# Designing a minibinder for the C2 domain of synaptotagmin-15

How does a small protein grip a surface made largely of β-strands? Exposed backbone groups need hydrogen-bond partners to replace water, while charged and nonpolar side chains each need suitable neighbours. Our site, on the C2 domain of human synaptotagmin-15, poses these problems together.

Target: EFGDLQFCLSYNDYLSRLTVVVLRAKGLRLQEDRGIVSVFVKVSLMNHNKFVKCKKTSAVLGSINPVYNETFSFKADATELDTASLSLTVVQNMEGDKSQQLGRVVVGPYMYTRGRELEHWD

Starting binder: MRFVVRVERPGRPPEEKEAASFEEAERLYEEAKRRSSPSDQVQAIFYPPGRGPRGRESIMSMQRLN

Backbone model:
């Protein structure tokens, strides 16, 4: 068990923009380290299982429940959403410029179109 | 607001349960985490009310890190 990640997603079809808000992580299991411990989230967009772009939050020091509230926007045409995936990876900075992945979530097309966004855009 | 707890297991169709409240969604989410393996994806999805047909739709999710 590595904790939880809380985030928001929205898609604006007029702007062709997928927006991700990274809210916070909870219950992280930090790795032992002698230096100052900090944690950030890497947000990666893939299409057809190929890397497109990534963006990173700021790093939060010394917390197993870091709060970010950071917003990221990616250009994505509606026709690309069916083959797009988004991954959010929680990363701990380690001494000696090393890093350690603490955990990851992957979000597929069902999250961009479920609920209030229909294929026909009623 | 709608609340859904979703579990995805590799090679199987996703399973979803709708909850009547935020409290029930949290309980179902925690239960789903206890019953799942590390390779499963477990999340609680919250669909806020009040969307126009052509406006942006915002979804909030809480998901177990794997």
């Amino acid at each position: 068990e590595f904790g939880d990640l809380q985030f928001c997603l929205s898609y604006n079809d007029y702007l062709s923009r997928l927006t991700v808000v990274v809210l916070r992580a909870k219950g992280l299991r930090l790795q032992e380290d002698r230096g100052i411990v900090s944690v950030f989230v890497k947000v990666s967009l893939m299409n057809h299982n190929k890397f497109v772009k990534c963006k990173k939050t700021s790093a939060v020091l010394g917390s197993i429940n870091p709060v970010y509230n950071e917003t990221f926007s990616f250009k994505a045409d509606a026709t690309e959403l069916d083959t797009a995936s988004l991954s959010l990876t929680v990363v701990q900075n380690m001494e000696g410029d090393k890093s350690q992945q603490l955990g990851r979530v992957v979000v597929g097309p069902y999250m961009y179109t479920r609920g209030r966004e229909l294929e026909h855009w009623d | 607001m709608r609340f859904v707890v979703r579990v995805e297991r590799p090679g199987r169709p996703p399973e979803e349960k709708e909850a009547a409240s935020f409290e029930e969604a949290e309980r179902l989410y925690e239960e789903a985490k206890r019953r799942s393996s590390p390779s499963d994806q477990v999340q609680a999805i919250f669909y806020p009310p009040g969307r126009g047909p052509r406006g942006r739709e915002s979804i909030m999710s809480m998901q177990r890190l794997n």

All structures and outcomes here are computed, not measured, so real binding may differ. Each mutation is made in the running best, initially the starting binder.

## R54V

Problem: Determine whether predicted binding rises after R54V.

Solution: No, it stays flat. The binder's loop arginine only grazes target D13, and valine grazes D13 and Y14. The positive charge apparently contributes little.

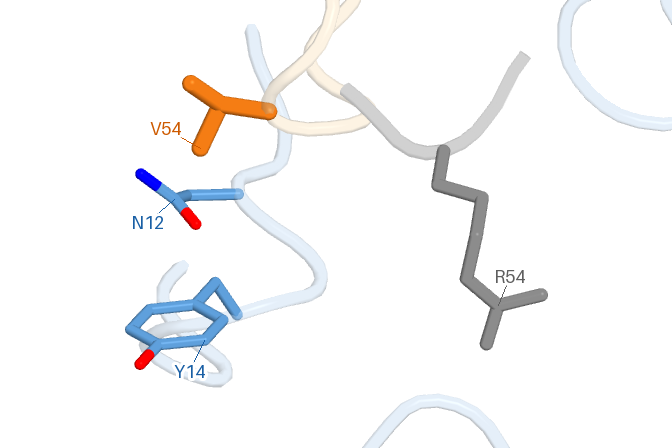
R54V near target N12 and Y14 (blue), with the old side chain gray, the new one orange and the old binder overlaid on the new pose. Each close-up shows one of several predicted models, with close polar atoms joined by dashes; some don't hold up in repeat predictions, and the text doesn't count them.

## S58H

Problem: In predicted binding, is S58H an improvement or a regression?

Solution: Neither; it performs on par. The binder's loop serine brushes target L9 and S10. The larger histidine rests against S10, without evident benefit.

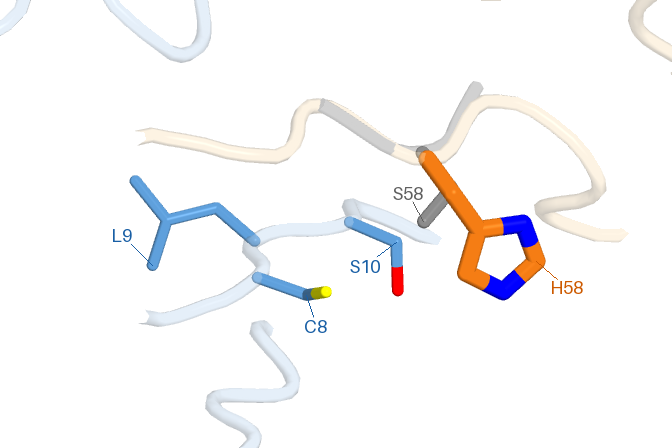
S58H beside target C8, L9 and S10.

## Y29N

Problem: Would Y29N make the binder better?

Solution: Probably not; it is predicted to be worse. Tyrosine, on the binder's helix, lies against target D4 and hydrogen-bonds to it. Asparagine makes no lasting target contact. It can donate hydrogen bonds too, but is presumably too short to reach.

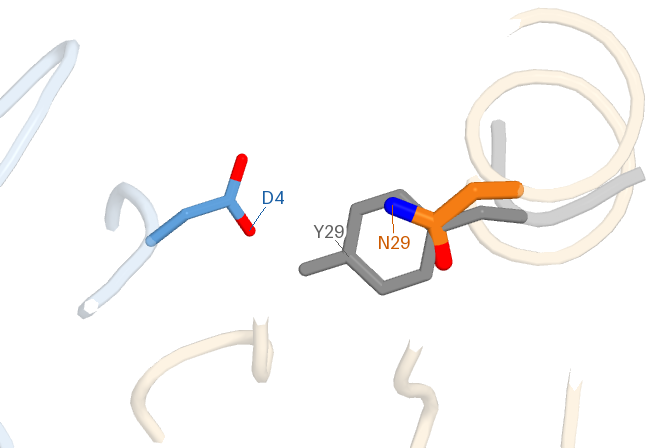
Y29N with target D4.

## M60R

Problem: Determine whether modelled binding rises after M60R.

Solution: No, it stays level. From the binder's fourth strand, both residues lean on target C8 and L23. Arginine's hydrocarbon stem may stand in for methionine.

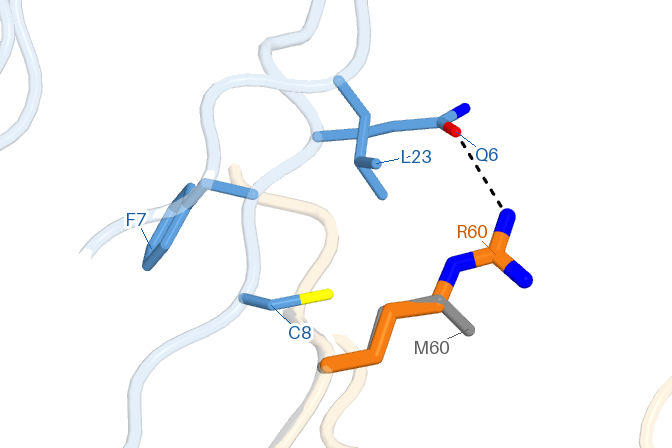
M60R with target Q6, F7, C8 and L23.

## L65N

Problem: Does L65N improve or weaken predicted binding?

Solution: Neither; the mutant is on par. The binder's loop leucine nestles among target F2, G3, D4, L5, V90, G103 and R104, with a backbone hydrogen bond to G3. Polar asparagine instead meets target L102 in a shifted pose.

Binder Q41 gains a hydrogen bond to the target's V106 backbone, and binder R2 escapes the like charge of target R114. However, binder R56 leaves target N12, and binder I59 loses its backbone bond to target L9. These changes may cancel.

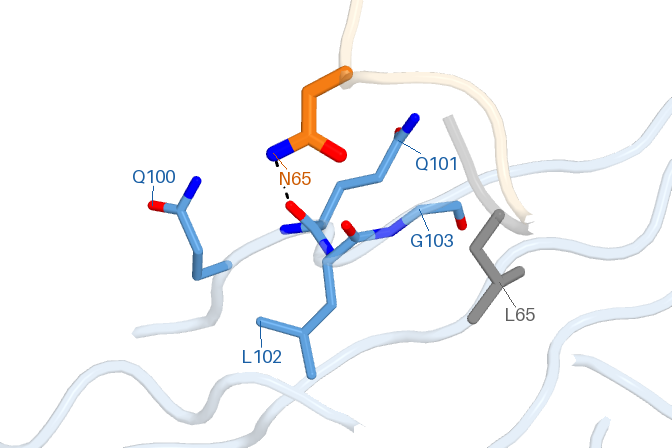
L65N near target Q100 through G103, with the old binder overlaid on the new pose.

## E57R

Problem: Would E57R make a better binder?

Solution: Probably not; the prediction looks unchanged. The binder's loop glutamate skims target L9, S10, Y11 and G115. Arginine forms a salt bridge with target D122, and binder Q63 gains a hydrogen bond to the target's V106 backbone. The cost of shedding water may offset these bonds.

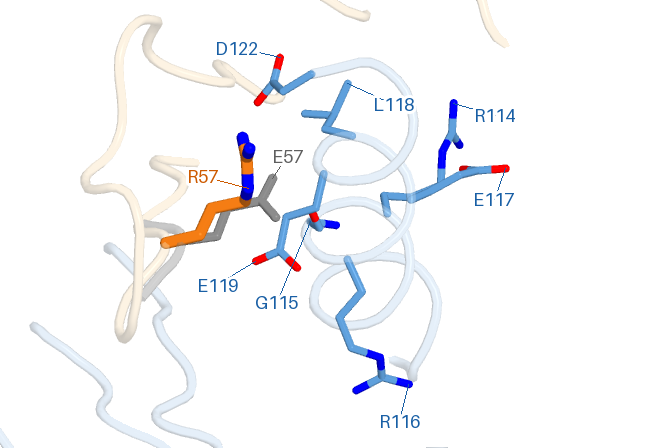
E57R with target R114 through E119 and D122.

## R64E

Problem: Determine whether computed binding rises after R64E.

Solution: No, it holds steady. Arginine, on the binder's fourth strand, lightly contacts target G3, D4, R104 and V105. Glutamate lies against target F2 and forms a salt bridge with target R29. The binder sits differently, however, so we are comparing whole arrangements as well as side chains.

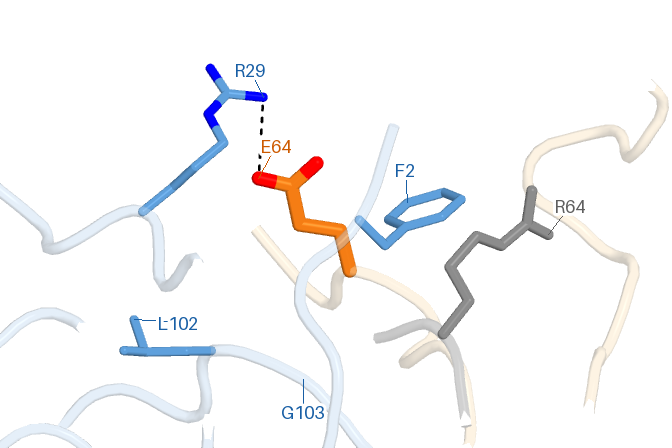
R64E near target F2 and R29, with the old binder overlaid on the new pose.

## P53A

Problem: In predicted binding, is P53A a gain or a loss?

Solution: Neither; it performs about equally. Neither residue keeps contact with the target from this binder loop. Elsewhere, binder Q63 gains a hydrogen bond to the target's V106 backbone, while binder R56 leaves target N12.

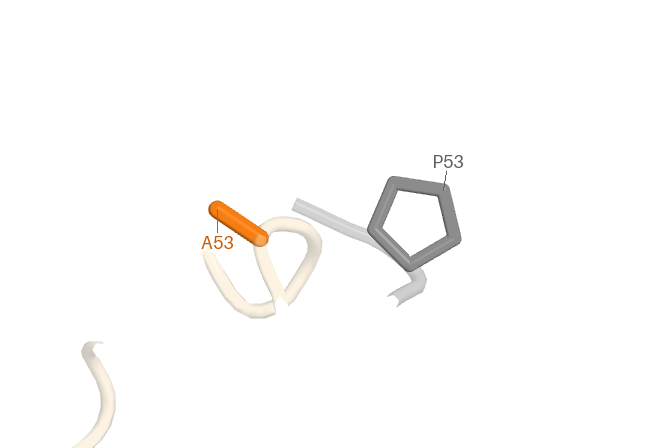
P53A, with the old binder overlaid on the new pose and no target residue close enough to draw.

## K33H

Problem: Would K33H make the binder better?

Solution: Probably not; it is predicted to be far worse. Lysine, on the binder's helix, forms salt bridges with target E1 and D4. The histidine mutant cannot be placed reliably, so its contacts are unknown. Histidine is shorter and mostly uncharged at neutral pH, making loss of those bridges a plausible cause.

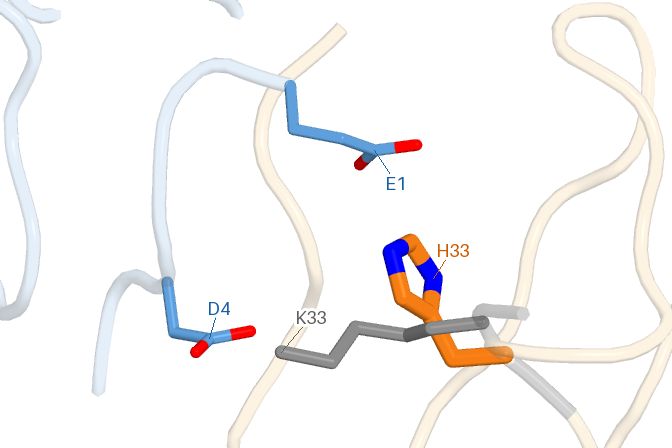
K33H with target E1 and D4.

## I59V

Problem: Determine whether predicted binding rises after I59V.

Solution: Yes, it rises, and this mutant replaces the starting binder as the running best. Both residues link the binder's fourth strand to target L9, backbone to backbone. Valine keeps the β-branched shape that suits strands but, one carbon smaller, loses isoleucine's contact with target M111 here. The contacts do not explain the gain.

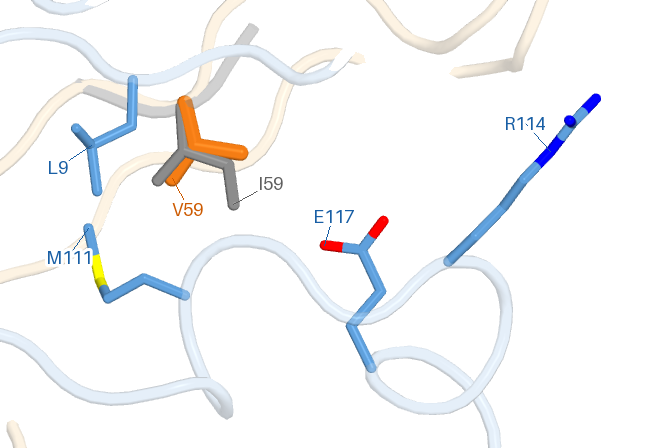
I59V with target L9, M111, R114 and E117.

## N66Q

Problem: In modelled binding, is N66Q an improvement or a regression?

Solution: Neither; it matches the running best. The binder's last residue bonds to target R104 through the backbone either way, so lengthening its side chain probably matters little. Binder Q41 gains a hydrogen bond to the target's V106 backbone, without evident benefit.

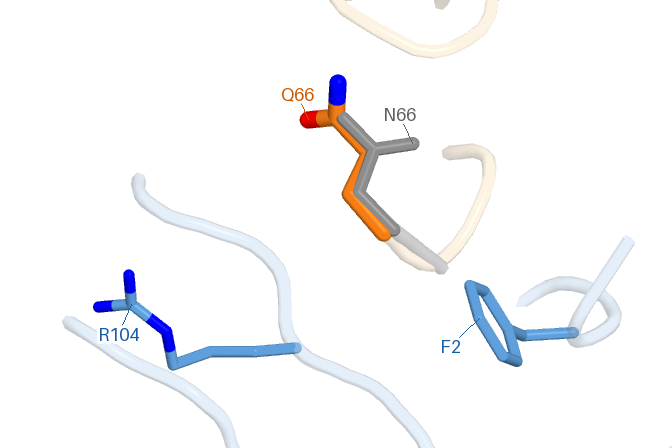
N66Q beside target F2 and R104.

## M62Q

Problem: Would M62Q improve the binder?

Solution: Probably not; predicted binding looks unchanged. Methionine, on the binder's fourth strand, rests against target Q6. Glutamine keeps that contact, adds a hydrogen bond to Q6 and reaches target D4. The new bond may merely replace one with water.

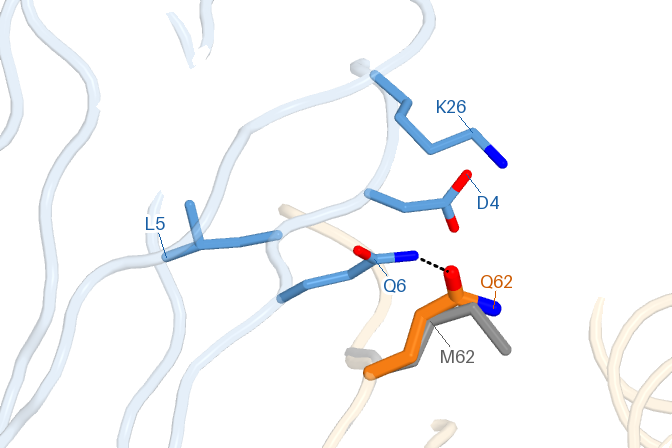
M62Q with target D4, L5, Q6 and K26.

## R64W

Problem: Determine whether expected binding rises after R64W.

Solution: No, it falls. Both residues graze target E1, G3, D4 and V105, with tryptophan brushing F2 instead of R104. The neighbours change more: binder L65 loses its contact with target R104, and binder N66 loses its backbone bond to that residue. The bulky ring may unsettle the binder's tail.

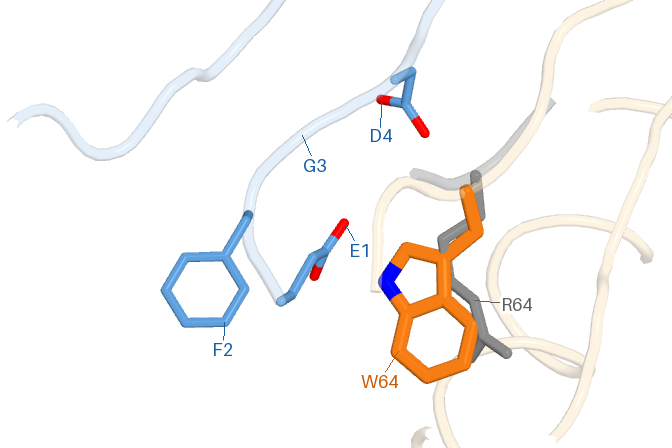
R64W beside target E1 through D4.

## S61V

Problem: In predicted binding, is S61V an improvement or a regression?

Solution: An improvement, and it joins I59V in the running best. Serine, on the binder's fourth strand, lies against target F7 and pairs with its backbone. Valine keeps both interactions and also reaches target M111. A nonpolar, strand-favoring side chain probably suits these greasy neighbours better than a hydroxyl does.

Elsewhere, binder Q43 stops leaning on target Y110, and binder Q41 bonds to the target's V106 backbone. That bond also appears in neutral mutants, so it is unlikely to explain the gain alone.

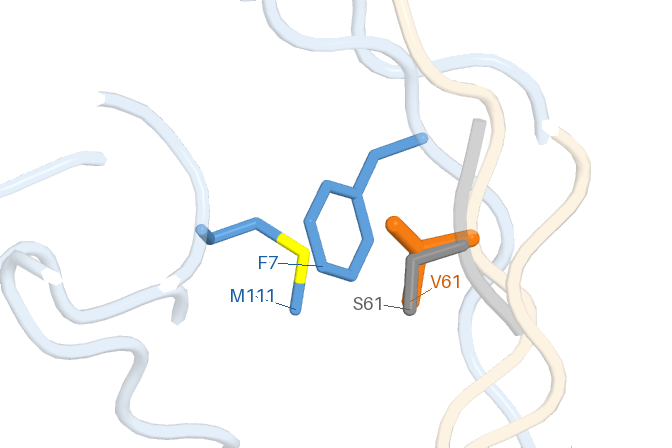
S61V with target F7 and M111.

## E16R

Problem: Would E16R make the binder better?

Solution: Probably not; the prediction is about the same. Glutamate, on the binder's second strand, forms a salt bridge with target R114 in the starting design but has no lasting contact in the running best. Arginine brings a like charge near R114, evidently at little cost.

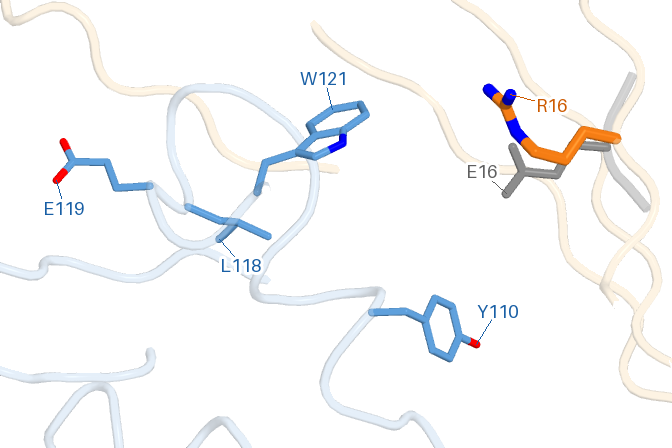
E16R with target Y110, L118, E119 and W121.

## R64T

Problem: Determine whether predicted binding rises after R64T.

Solution: No, it falls. Threonine trades arginine's light contacts with target G3, D4, R104 and V105 for a closer one with F2, and binder Q41 loses its bond to target V106. Perhaps this pose prefers a flexible side chain here, since tryptophan also fares worse. Glutamate is tolerated, but in another pose and an earlier design, so the cause remains uncertain.

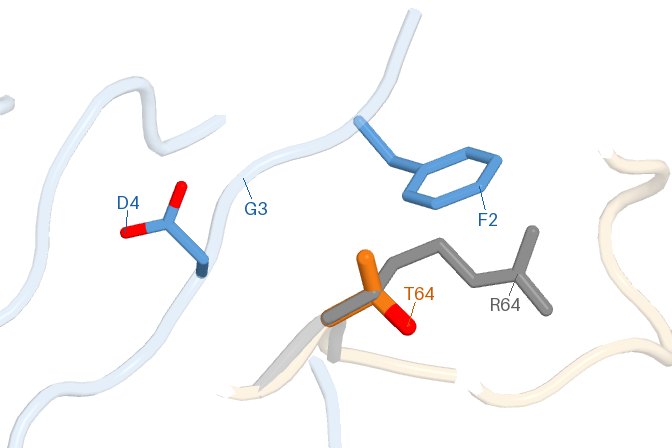
R64T beside target F2, G3 and D4.

## What this target wants

The overall best carries I59V and S61V. It is predicted to bind far better than the start, with a confidently modelled interface.

Final binder: MRFVVRVERPGRPPEEKEAASFEEAERLYEEAKRRSSPSDQVQAIFYPPGRGPRGRESVMVMQRLN

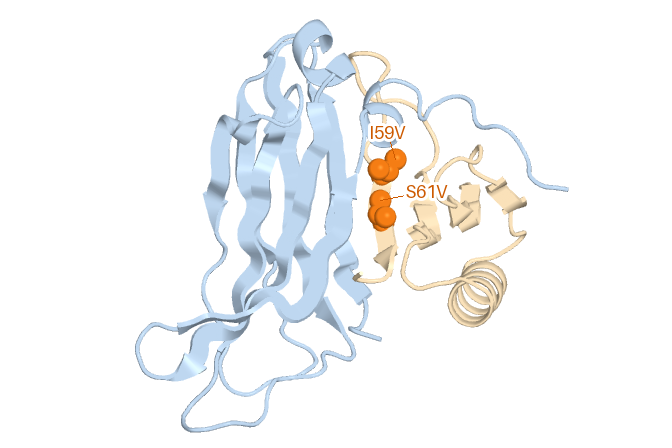
The final complex, with the target pale blue, the binder pale orange and the I59V and S61V side chains as orange spheres.

The predictions favor a binder that extends the target's sheet. Binder V59, V61, Q63 and L65 pair with the backbones of target L9, F7, L5 and G3, respectively, and binder N66 pairs with target R104. Small, nonpolar, β-branched side chains suit binder positions 59 and 61, both of which touch target M111 in the final model. On the binder's helix, the predictions favor a far-reaching hydrogen-bond donor at 29 and a long, positive side chain at 33, both meeting target D4.

Binder position 60 accepts either long side chain tried against target C8 and L23, while position 65 tolerates asparagine with a shifted pose. Extra polar contacts from binder positions 57 and 62 bring no predicted gain. The predictions argue against tryptophan or threonine in place of binder R64, against shortening Y29 to asparagine and, most strongly, against replacing K33 with histidine.